Client: The surface in question is a patch of strands and loops on an iron complex transport system ATP-binding protein from Acetobacter, possibly one domain of it. The binder is a nanobody.
Target sequence: MKLRLEDCHVVRQNKTLLKSLYLSVRAGEVLAIIGPNGAGKSTLLRVMSGSVQPTCGTVWLDNRNMAEFSAIELARHRALLAQECITTARFSVHDLVGMGLTYTGKHLLRKKQNQIIASVLDRVGLTGFATRDVTTLSGGERQRAHLARVLAQLEGGMESRGAGVLLLDEPLAAQDLAHQKLIMECVLAYARQGGGIVLVLHDLNWAAACADNVAVLSQGGLHAQGKPVEVLNTRLLAEVFGVQSRNYVTHVGTGRPFIIPHDLMEQSSSRI
Starting binder sequence: EVQLVESGGGLVQAGGSLRLSCVASGITIGDHSMAWYRQPPGNERDWVATILRVGTNYADSVKGRFTVSRDNAKNTLYLQMNSLEPEDTATYYCWDPKRRIWGQGTLVTVSS

Predicted complex (target, then binder):
């Protein structure tokens, strides 16, 4: 296993944020985390990254207790794209992405570092953006620049440690369909390199289409886990999301479930 | 009072099978996570498997050989252990993570 939570709790200011979590992701596996707002999804990613310590329980990274890793070691084994990244200073996009290599690229020649930066920018659809001031980017472009930074971090560790764990908090937010597809292609490409992937997704259809396993978080606890077809159905929508759907549908070409707004909106008269 | 009582342990030859049971009293086990652990002789307790309301998860050492299940009508957690190896010799415990309660354990001995 690349990453495993064993009996993880998080309590903050006498409020339980995460309850008794058992969750894992394997090398080459894509795990999607879904659930209603306030379920604890961002807290869960921060526990997985080591930026939040569980109140009790253990996080295992490459079969080693994560609490035993130094910050430099952690940077080589996993990277986190937070839901909202802080943009505090005027940097070029090249310099922002290069910050991902601060700890993981120290042993690399500068030529190699620049090759990594150019490669990850191209992969996230920011070809030719290297000299742009980060403050001039749209929200979607800035998020993709931060994704490039995270990918660069993991690439810098690839030679010494192999593929790590990629943790993404709503990476498709603020992206149009073309860029959503591009980002998911990047994610799946990293999984094919042996990376463990954890995605917090708002869109259940992207989770259904691309995840190997779906974990459903509700009120800080793990409600369900399994393959998309086992987890994503009308019962889940009703019990966890409070949404009635008329039908359970399976995509003919893939056998994977999908949810269409037409089945949610029932109250719409037929406006043929 | 809340209790977890394991049974079904014993002596078995390598390659054999056993089914462990954990009967819960004073609680309902079907609405939250439950787990199996094992303690090999002279060692720490190791996580074996977890069952959720929907879905299961296994330690790598037992995946494909062990199956966790539960019967809500009988308030009982099961561990089906197939293709047993000498390294599976341990005392097996059921665990309620919500209430943080252990069963008393059942010994499994796998002979070569």
């Amino acid at each position: 296993m690349k990453l495993r939570l064993e009996d993880c709790h998080v309590v903050r200011q006498n409020k339980t944020l995460l309850k008794s979590l058992y969750l894992s992701v394997r090398a080459g596996e894509v795990l999607a985390i879904i659930g209603p707002n306030g379920a604890g999804k961002s807290t869960l990613l921060r526990v997985m990254s080591g930026s939040v310590q569980p109140t009790c329980g253990t996080v295992w990274l490459d079969n080693r207790n994560m609490a035993e890793f130094s910050a430099i070691e952690l940077a080589r084994h996993r990277a986190l794209l937070a839901q909202e990244c802080i943009t505090t200073a005027r940097f070029s996009v090249h310099d922002l992405v290069g910050m991902g290599l601060t700890y993981t690229g120290k042993h690399l020649l500068r030529k190699k570092q620049n090759q990594i930066i150019a490669s990850v920018l191209d992969r996230v659809g920011l070809t030719g953006f290297a000299t742009r001031d980060v403050t001039t980017l749209s929200g979607g472009e800035r998020q993709r620049a931060h994704l490039a930074r995270v990918l660069a971090q993991l690439e810098g560790g690839m030679e010494s440690r192999g593929a790590g764990v990629l943790l993404l908090d709503e990476p498709l937010a603020a992206q149009d369909l073309a860029h959503q597809k591009l980002i998911m292609e990047c994610v799946l490409a990293y999984a094919r390199q042996g990376g463990g992937i954890v995605l917090v997704l708002h869109d259940l259809n992207w989770a259904a289409a691309c995840a190997d396993n779906v974990a459903v978080l509700s009120q800080g606890g793990l409600h369900a886990q399994g393959k998309p077809v086992e987890v994503l159905n009308t019962r889940l929508l009703a019990e966890v999301f409070g949404v009635q759907s008329r039908n359970y549908v399976t995509h003919v070409g893939t056998g994977r479930p999908f949810i269409i707004p037409h089945d949610l909106m029932e109250q719409s008269s037929s406006r043929i | 009072e809340v209790q977890l009582v394991e049974s079904g342990g014993g002596l078995v030859q390598a390659g054999g099978s056993l089914r462990l049971s954990c009967v819960a009293s004073g609680i309902t086990i079907g609405d939250h996570s439950m787990a199996w652990y094992r303690q090999p002789p002279g060692n720490e307790r190791d996580w074996v498997a977890t069952i959720l309301r929907v879905g299961t998860n296994y330690a790598d050492s037992v995946k494909g050989r062990f199956t966790v299940s539960r019967d809500n009508a009988k308030n009982t957690l099961y561990l089906q252990m197939n293709s047993l190896e000498p390294e599976d010799t341990a005392t097996y415990y059921c665990w309620d993570p919500k209430r943080r309660i252990w069963g008393q354990g059942t010994l499994v001995t796998v002979s070569s």
Which parts of that patch does the binder cover?

Consultant: The centre is the target's Y22, on a strand beside R4, E6 and D7. On one side runs a second strand, L222 to Q225; on the other lie M1, S24 and R26. Both chains are numbered sequentially. The binder's framework does much of the work: Y37 hydrogen-bonds to E6 and Y22, W47 packs against R4 and Y22, and D60 reaches M1 and R26. In CDR2, T50 sits on Y22, L52 and V54 cover the second strand, and N57 hydrogen-bonds to S24. In CDR3, W95 and P97 meet Y22, while R100 forms a salt bridge with D7. All of this, structures and outcomes alike, is computed rather than measured, and the predicted effects on binding may be mistaken.

Client: Trial 1 makes three mutations: L52->R and Y58->W in CDR2, and W95->Y in CDR3. What happens?

Consultant: It comes out far behind in the prediction, so the start remains the running best. L52 had packed on L222, A224 and Q225, W95 had hydrogen-bonded to Y22, and Y58 only grazed M1 and R26. The variant has no reliable modelled placement, so its new contacts can't be read. A likely contributor is R52, which brings charge to a spot where leucine met largely nonpolar side chains, but the trial doesn't separate the three.

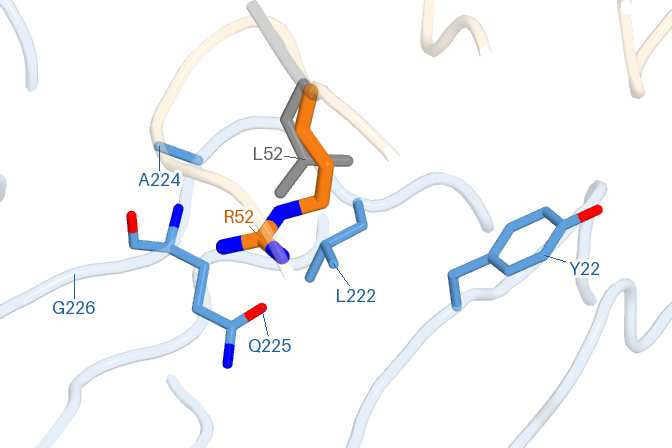
L52->R, with the old side chain gray, the new one orange and target residues including Y22, L222, A224 and Q225 blue; the variant is laid onto the earlier pose. Only one of the repeated predictions is pictured each time, with dashes for its possible hydrogen bonds; the text counts only contacts that most of the models share.

Client: Trial 2 returns to the start and takes R53->Y and N57->H in CDR2, with P97->V in CDR3. How does it compare?

Consultant: Far behind the running best in the prediction. R53 had packed on H223, though close to the like charge of R235. N57 had bonded to S24, and P97 had packed on Y22 while its backbone bonded to S20. Again the model settles on no dependable pose. Valine lacks proline's rigid ring, which may matter at 97, but the blame can't be assigned.

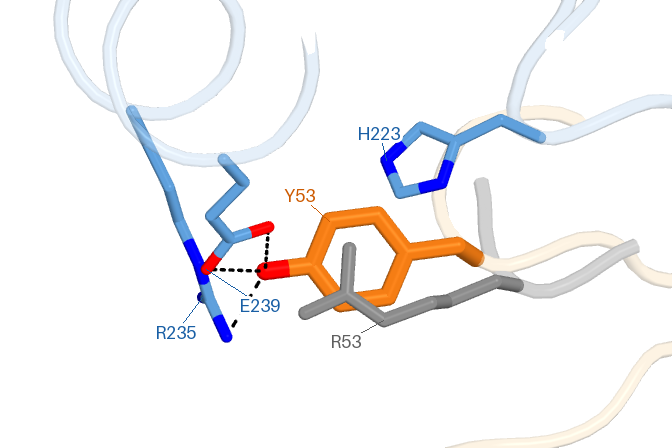
R53->Y near the target's H223, R235 and E239.

Client: Trial 3 combines L52->F in CDR2 with K98->Y and R100->E in CDR3. And this one?

Consultant: The prediction puts it far behind, and the start stays in place. L52 had its packing on the second strand, K98 merely brushed S20, and R100 paired with D7 and hydrogen-bonded to H9. No trustworthy contacts replace them. The clearest suspect is E100: it would set a negative charge where the target already has one, at D7. F52 is also bulkier than leucine, so the cause remains shared.

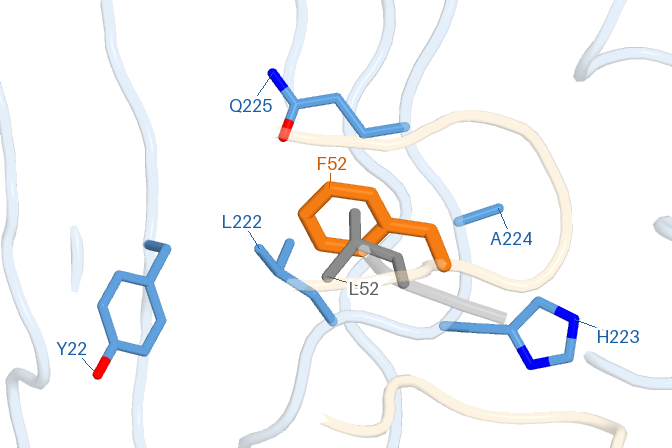
L52->F beside the target's Y22, L222, H223, A224 and Q225.

Client: Trial 4 has N57->P and Y58->F in CDR2, plus R100->K in CDR3, which keeps the positive charge. Where does it land?

Consultant: Far behind in the prediction, with no change to the running best. N57 loses its side-chain amide, the group suited to bonding with S24, and proline offers no polar substitute. That is a plausible reason, no more. Y58 had little contact to lose, and lysine could in principle still pair with D7, but without a confident pose neither point can be checked.

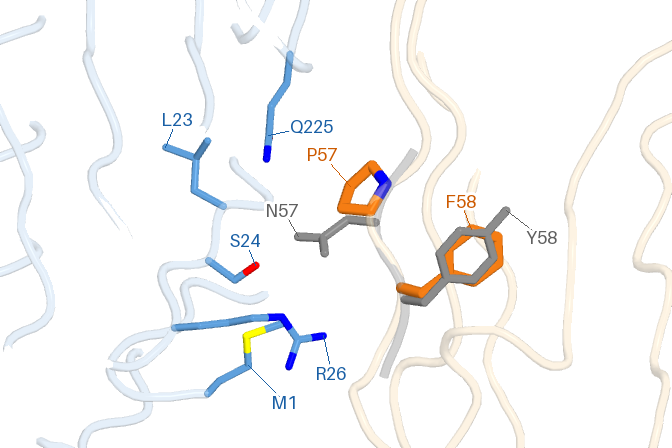
N57->P and Y58->F near the target's M1, L23, S24, R26 and Q225.

Client: Trial 5 touches only CDR3, with P97->T and R100->S. What is the result?

Consultant: The pair comes out far behind in the prediction, so the start is kept. Before the change, P97 packed on Y22 with a backbone bond to S20, and R100 held D7 and H9. Serine has no charge to pair with D7, which probably costs something. The placement is unreliable here too, and threonine at 97 may share the fault.

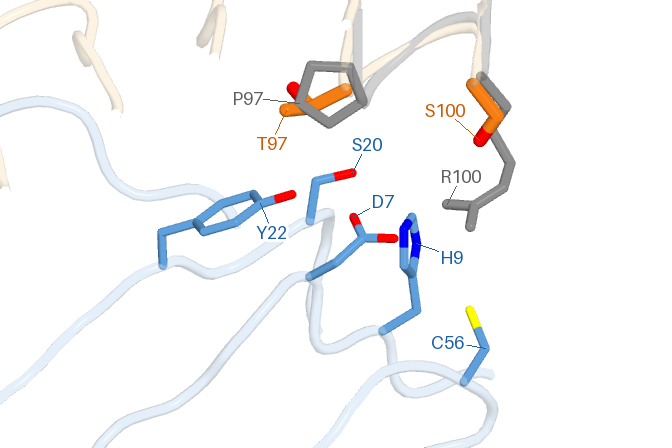
P97->T and R100->S, laid onto the earlier pose, with the target's D7, H9, S20, Y22 and C56.

Client: Trial 6 takes L52->G and G55->N in CDR2, with K98->R in CDR3. Does the prediction favor it?

Consultant: No, it falls far behind, and the running best is unchanged. L52 is the only one of the three with substantial contacts; G55 just touched Q225 and K98 just touched S20. Glycine has no side chain to cover L222 and A224, so a loss there is a reasonable inference. The modelled pose is too uncertain to show more.

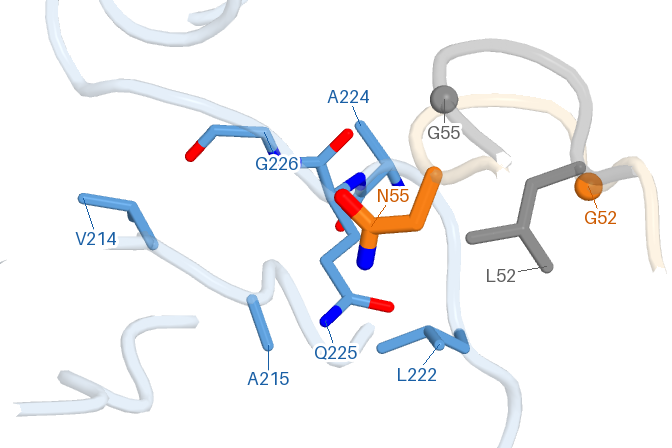
L52->G and G55->N, laid onto the earlier pose, with target residues including L222, A224 and Q225.

Client: Trial 7 has two CDR2 mutations, T50->V and Y58->F, again on the starting design. What do they do?

Consultant: They come out far ahead in the prediction, and both carry forward in the new running best. V50 still packs on Y22, as T50 did, and F58 still only skims R26. Elsewhere, W47 adds packing on E6 and N57 adds a hydrogen bond to Q225. Valine swaps threonine's hydroxyl for a methyl against an aromatic ring, which may suit Y22 better. The two mutations were not tested apart. Since Y58->F is also in trial 4, it is unlikely to be what sank that one by itself.

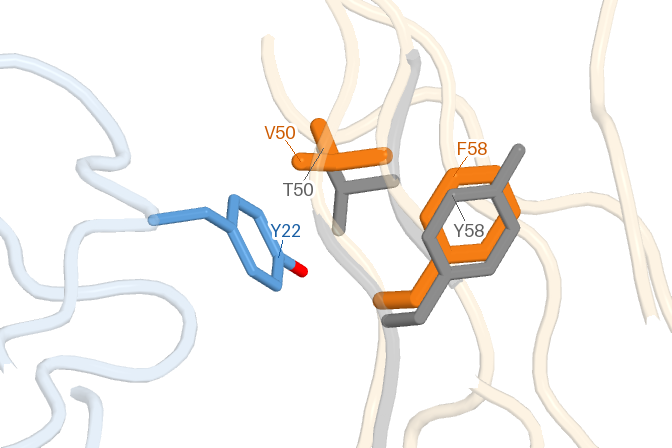
T50->V and Y58->F, with the target's Y22.

Client: Trial 8 builds on that design: S33->F in CDR1, with L52->I and G55->D in CDR2. How does it fare?

Consultant: It drops far behind in the prediction, so V50 and F58 stay with L52. S33 and G55 had only light contacts, with L222 and Q225, while L52 packed on the second strand. No settled pose emerges. Phenylalanine is much larger than serine, so crowding at 33 is possible, but D55 adds a charge as well and the contacts can't decide between them.

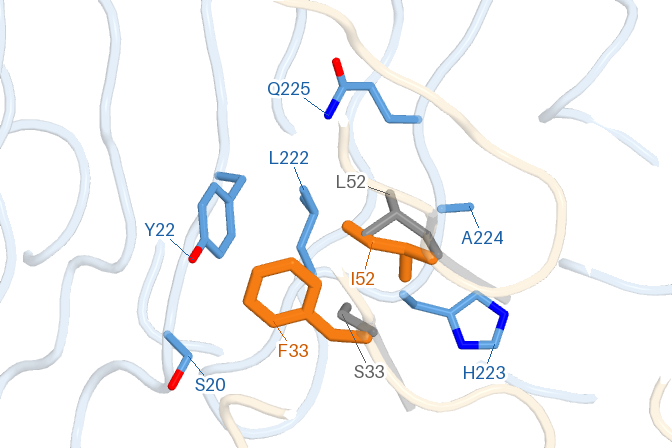
S33->F and L52->I, laid onto the earlier pose, with target residues including Y22, L222, A224 and Q225.

Client: Trial 9 puts isoleucine at three CDR2 positions: V50->I, L52->I and V54->I. What is the outcome?

Consultant: It comes out ahead in the prediction, a plain gain, and all three join the running best. I50 keeps its packing on Y22, and I52 keeps L222, A224 and Q225. I54 still packs on A224, and its backbone now bonds to H223 as well as Q225. R53 packs on H223 too, although P97 gives up packing on S20. Isoleucine probably fills this nonpolar strip well, but the credit belongs to the set. It also suggests that L52->I was not, alone, the problem in trial 8.

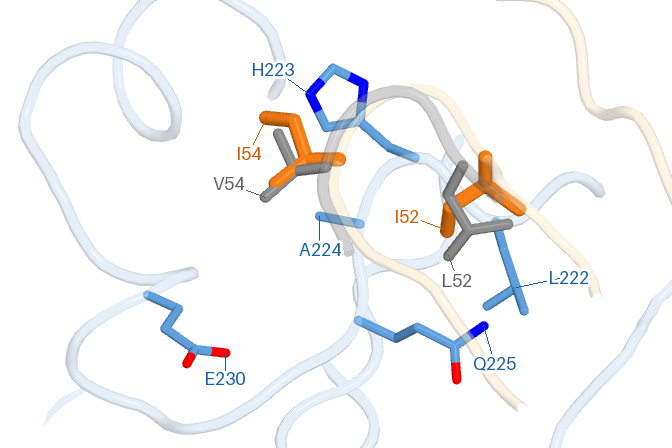
L52->I and V54->I along the target's L222, H223, A224 and Q225, with E230 nearby.

Client: Trial 10 starts from the isoleucine design and takes I54->R in CDR2, with P97->L and R100->D in CDR3. What follows?

Consultant: A result far behind in the prediction; the running best holds. I54 had covered A224, P97 had packed on Y22, and R100 had its salt bridge with D7. D100 would face D7 with the same charge, a likely source of repulsion. R54 and L97 may contribute as well, and the pose is too unsure to tell.

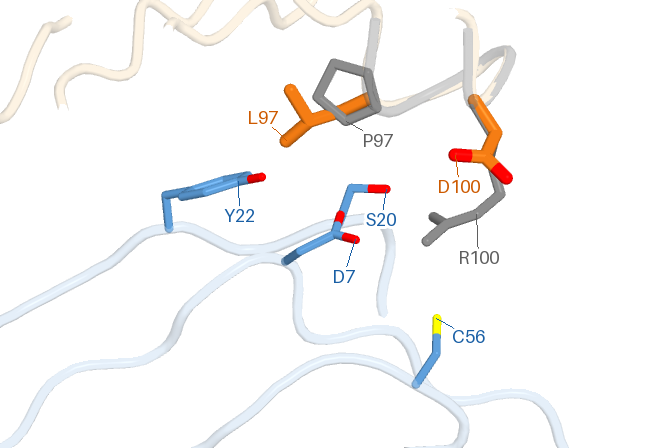
P97->L and R100->D, laid onto the earlier pose, with the target's D7, S20, Y22 and C56.

Client: Trial 11 pairs A35->H in CDR1 with R53->K and T56->S in CDR2. How does that score against the running best?

Consultant: Far behind in the prediction, and nothing carries forward. A35 lightly touched Y22, T56 lightly touched Q225, and R53 both packed on and hydrogen-bonded to H223. Two of the changes are mild in size, whereas histidine is far bulkier than alanine, so crowding near Y22 is a fair guess. With no dependable pose, it remains one.

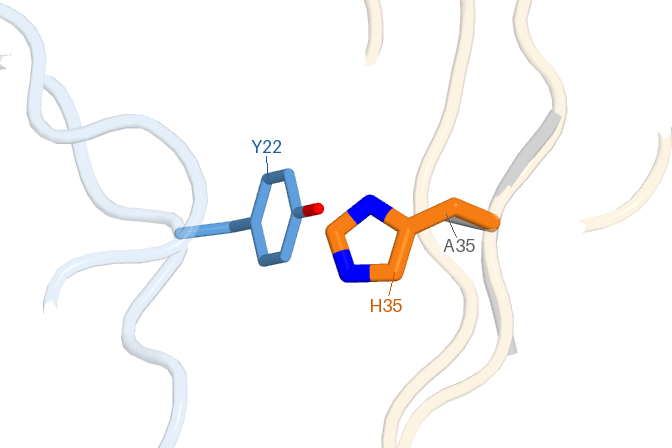
A35->H, laid onto the earlier pose, with the target's Y22.

Client: Trial 12 changes three neighbors in CDR2: I52->G, I54->R and G55->N. Does the binder stay put?

Consultant: It doesn't, and the trial comes out far behind in the prediction. The modelled binder sits differently: G52 only grazes C56, R54 forms a salt bridge with E6, and N55 packs on C56. The contacts of I52 and I54 with the second strand are gone. The new salt bridge apparently doesn't make up for that lost nonpolar packing. The running best stands.

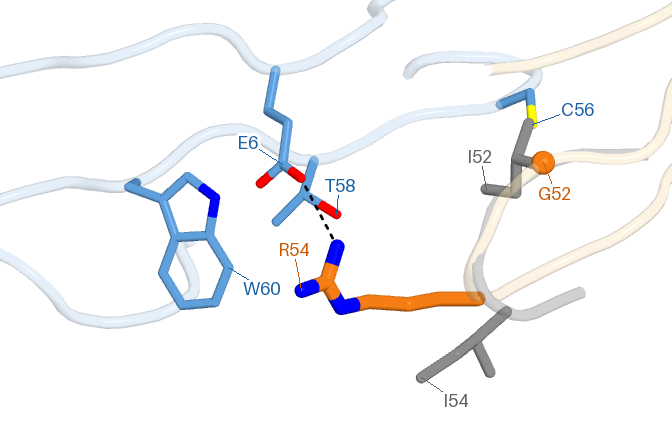
I52->G and I54->R near the target's E6, C56, T58 and W60, with the old binder laid onto the new pose.

Client: Trial 13 has R53->G, I54->T and T56->V, all in CDR2. What does the prediction say?

Consultant: That it lies far behind, leaving the running best alone. G53 and V56 make no steady contact, and T54 just touches E230. Gone are R53's contacts with H223, I54's packing on A224 and its backbone bonds to H223 and Q225; W47 also stops packing on E6. Glycine's missing side chain and threonine's smaller, more polar one are likely causes, taken together.

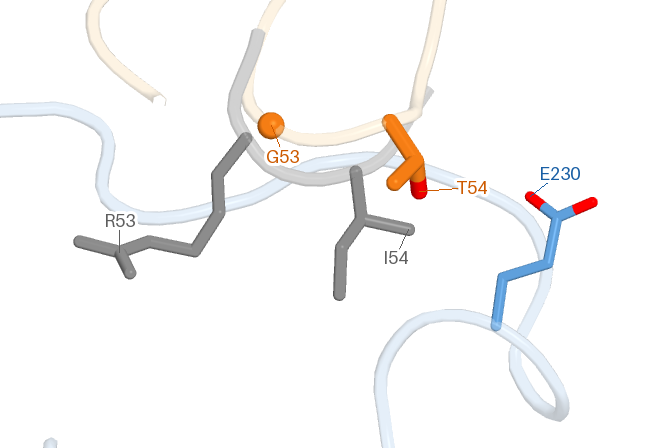
R53->G and I54->T near the target's E230, with the old binder laid onto the new pose.

Client: Trial 14 uses closer relatives at two CDR2 sites, R53->K and I54->L, plus P97->L in CDR3. Is that enough to hold the interface?

Consultant: Only in part, and it comes out far behind in the prediction. K53 still packs on H223 and gains a salt bridge with E239, but no longer hydrogen-bonds to H223. L54 keeps all of I54's contacts, and L97 packs on S20 as well as Y22. The listed losses are elsewhere: Y37's packing on E6 and W95's hydrogen bond to Y22. Why those go isn't clear from the contacts. The running best is unchanged.

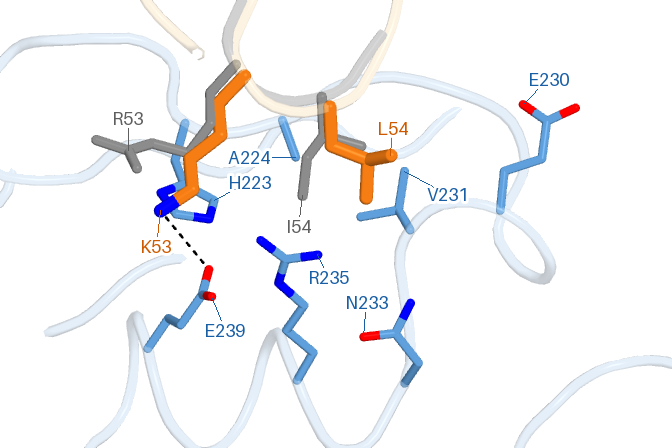
R53->K and I54->L, with target residues including H223, A224, E230, R235 and E239.

Client: Trial 15 makes two CDR2 mutations, I52->V and N57->F. Where do they leave the binder?

Consultant: In a different modelled pose, and far behind in the prediction. V52 packs on H9 and C56 instead of the second strand, and F57 packs on H9 and V11. N57's hydrogen bonds to S24 and Q225 are lost, since phenylalanine has no polar group to make them. That loss may help explain the shift, though V52 can't be excluded. Neither mutation is kept.

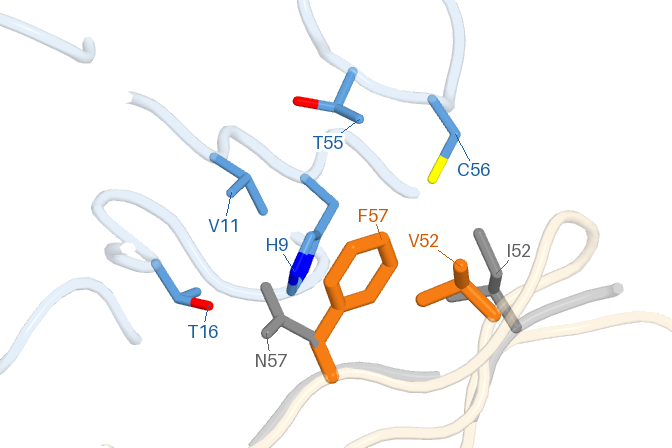
I52->V and N57->F near the target's H9, V11, T16, T55 and C56, with the old binder laid onto the new pose.

Client: Trial 16 changes I52->L and I54->V, restoring the starting residues there while I50 stays. What does that show?

Consultant: It comes out behind in the prediction, plainly but not by a large margin. L52 packs on the same three residues as I52. V54 still packs on A224 and keeps its backbone bond to Q225, but loses the one to H223, and R53 stops packing on H223. Valine is smaller than isoleucine, which may loosen this edge. The isoleucines at 52 and 54 therefore look useful as a pair, and they remain in the running best.

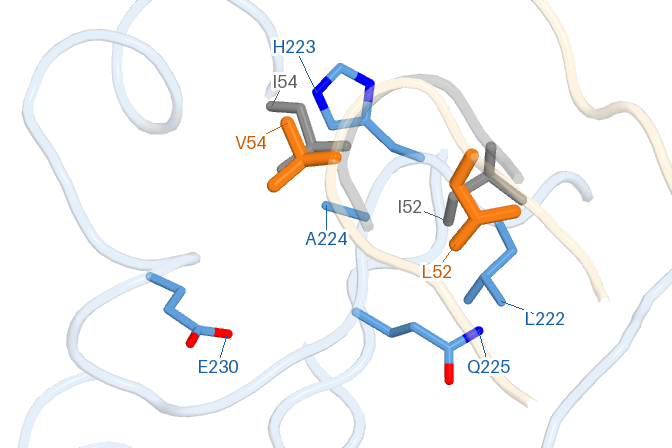
I52->L and I54->V along the target's L222, H223, A224 and Q225, with E230 nearby.

Client: Trial 17 takes R53->Y, I54->Q and F58->W, all in CDR2. How does it turn out?

Consultant: Behind in the prediction, again by a plain margin. Y53 packs on H223 and hydrogen-bonds to E239, Q54 keeps I54's contacts, and W58 still barely meets M1. So the contacts don't account for the deficit. One possible reason is that glutamine is more polar than isoleucine beside A224, but three changes came together.

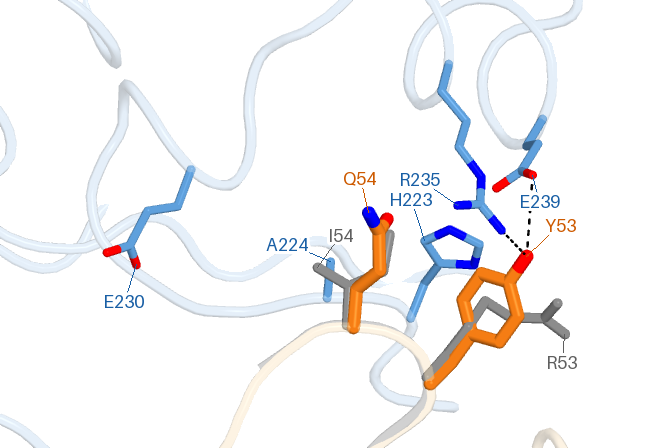
R53->Y and I54->Q, with the target's H223, A224, E230, R235 and E239.

Client: Which design is the overall best, then?

Consultant: The one from trial 9, predicted to be far ahead of the start. It carries T50->I, L52->I, V54->I and Y58->F.
Final binder sequence: EVQLVESGGGLVQAGGSLRLSCVASGITIGDHSMAWYRQPPGNERDWVAIIIRIGTNFADSVKGRFTVSRDNAKNTLYLQMNSLEPEDTATYYCWDPKRRIWGQGTLVTVSS

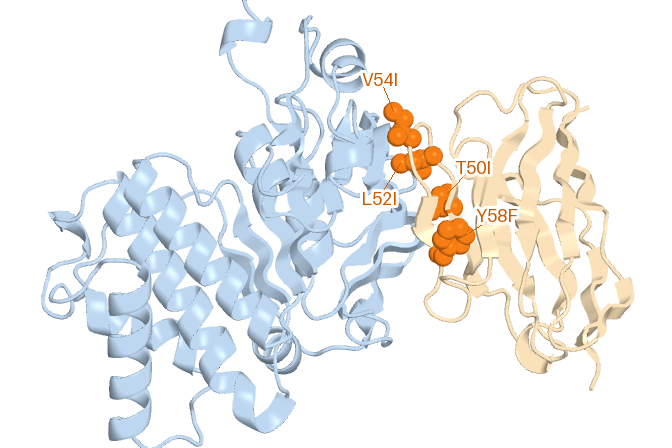
The whole final complex, with the target pale blue, the binder pale orange and the side chains that differ from the start shown as orange spheres.

Client: What does this target want from a binder?

Consultant: The predictions favor a nonpolar strip in CDR2. Position 50 should offer a branched, nonpolar side chain to Y22. Positions 52 and 54 should cover L222 to Q225, with isoleucine at both the best pairing seen. Arginine or glycine at 52, and arginine or threonine at 54, appear only in trials that fall far behind, always with other changes.

Around that strip, polar groups have specific partners. N57 suits S24 and Q225; histidine, proline and phenylalanine there all sit in losing trials. R53 serves H223, and none of its replacements comes out ahead, though none was tried alone. R100 matches D7: acidic residues would repel it, and even lysine came in a losing trial, so positive charge alone may not be enough. P97 is best left against Y22, since valine, threonine and leucine all accompany losses.

Y37, W47, D60 and W95 also carry the interface. Only W95 was changed, once and in company, so keeping them is caution more than a tested rule. The same caution applies to bulk at 33 and 35, and to replacing G55. At 58, phenylalanine is acceptable with little contact. The safest course the predictions suggest is to keep the polar anchors and fit the nonpolar strip closely, changing one position at a time where the cause is still shared.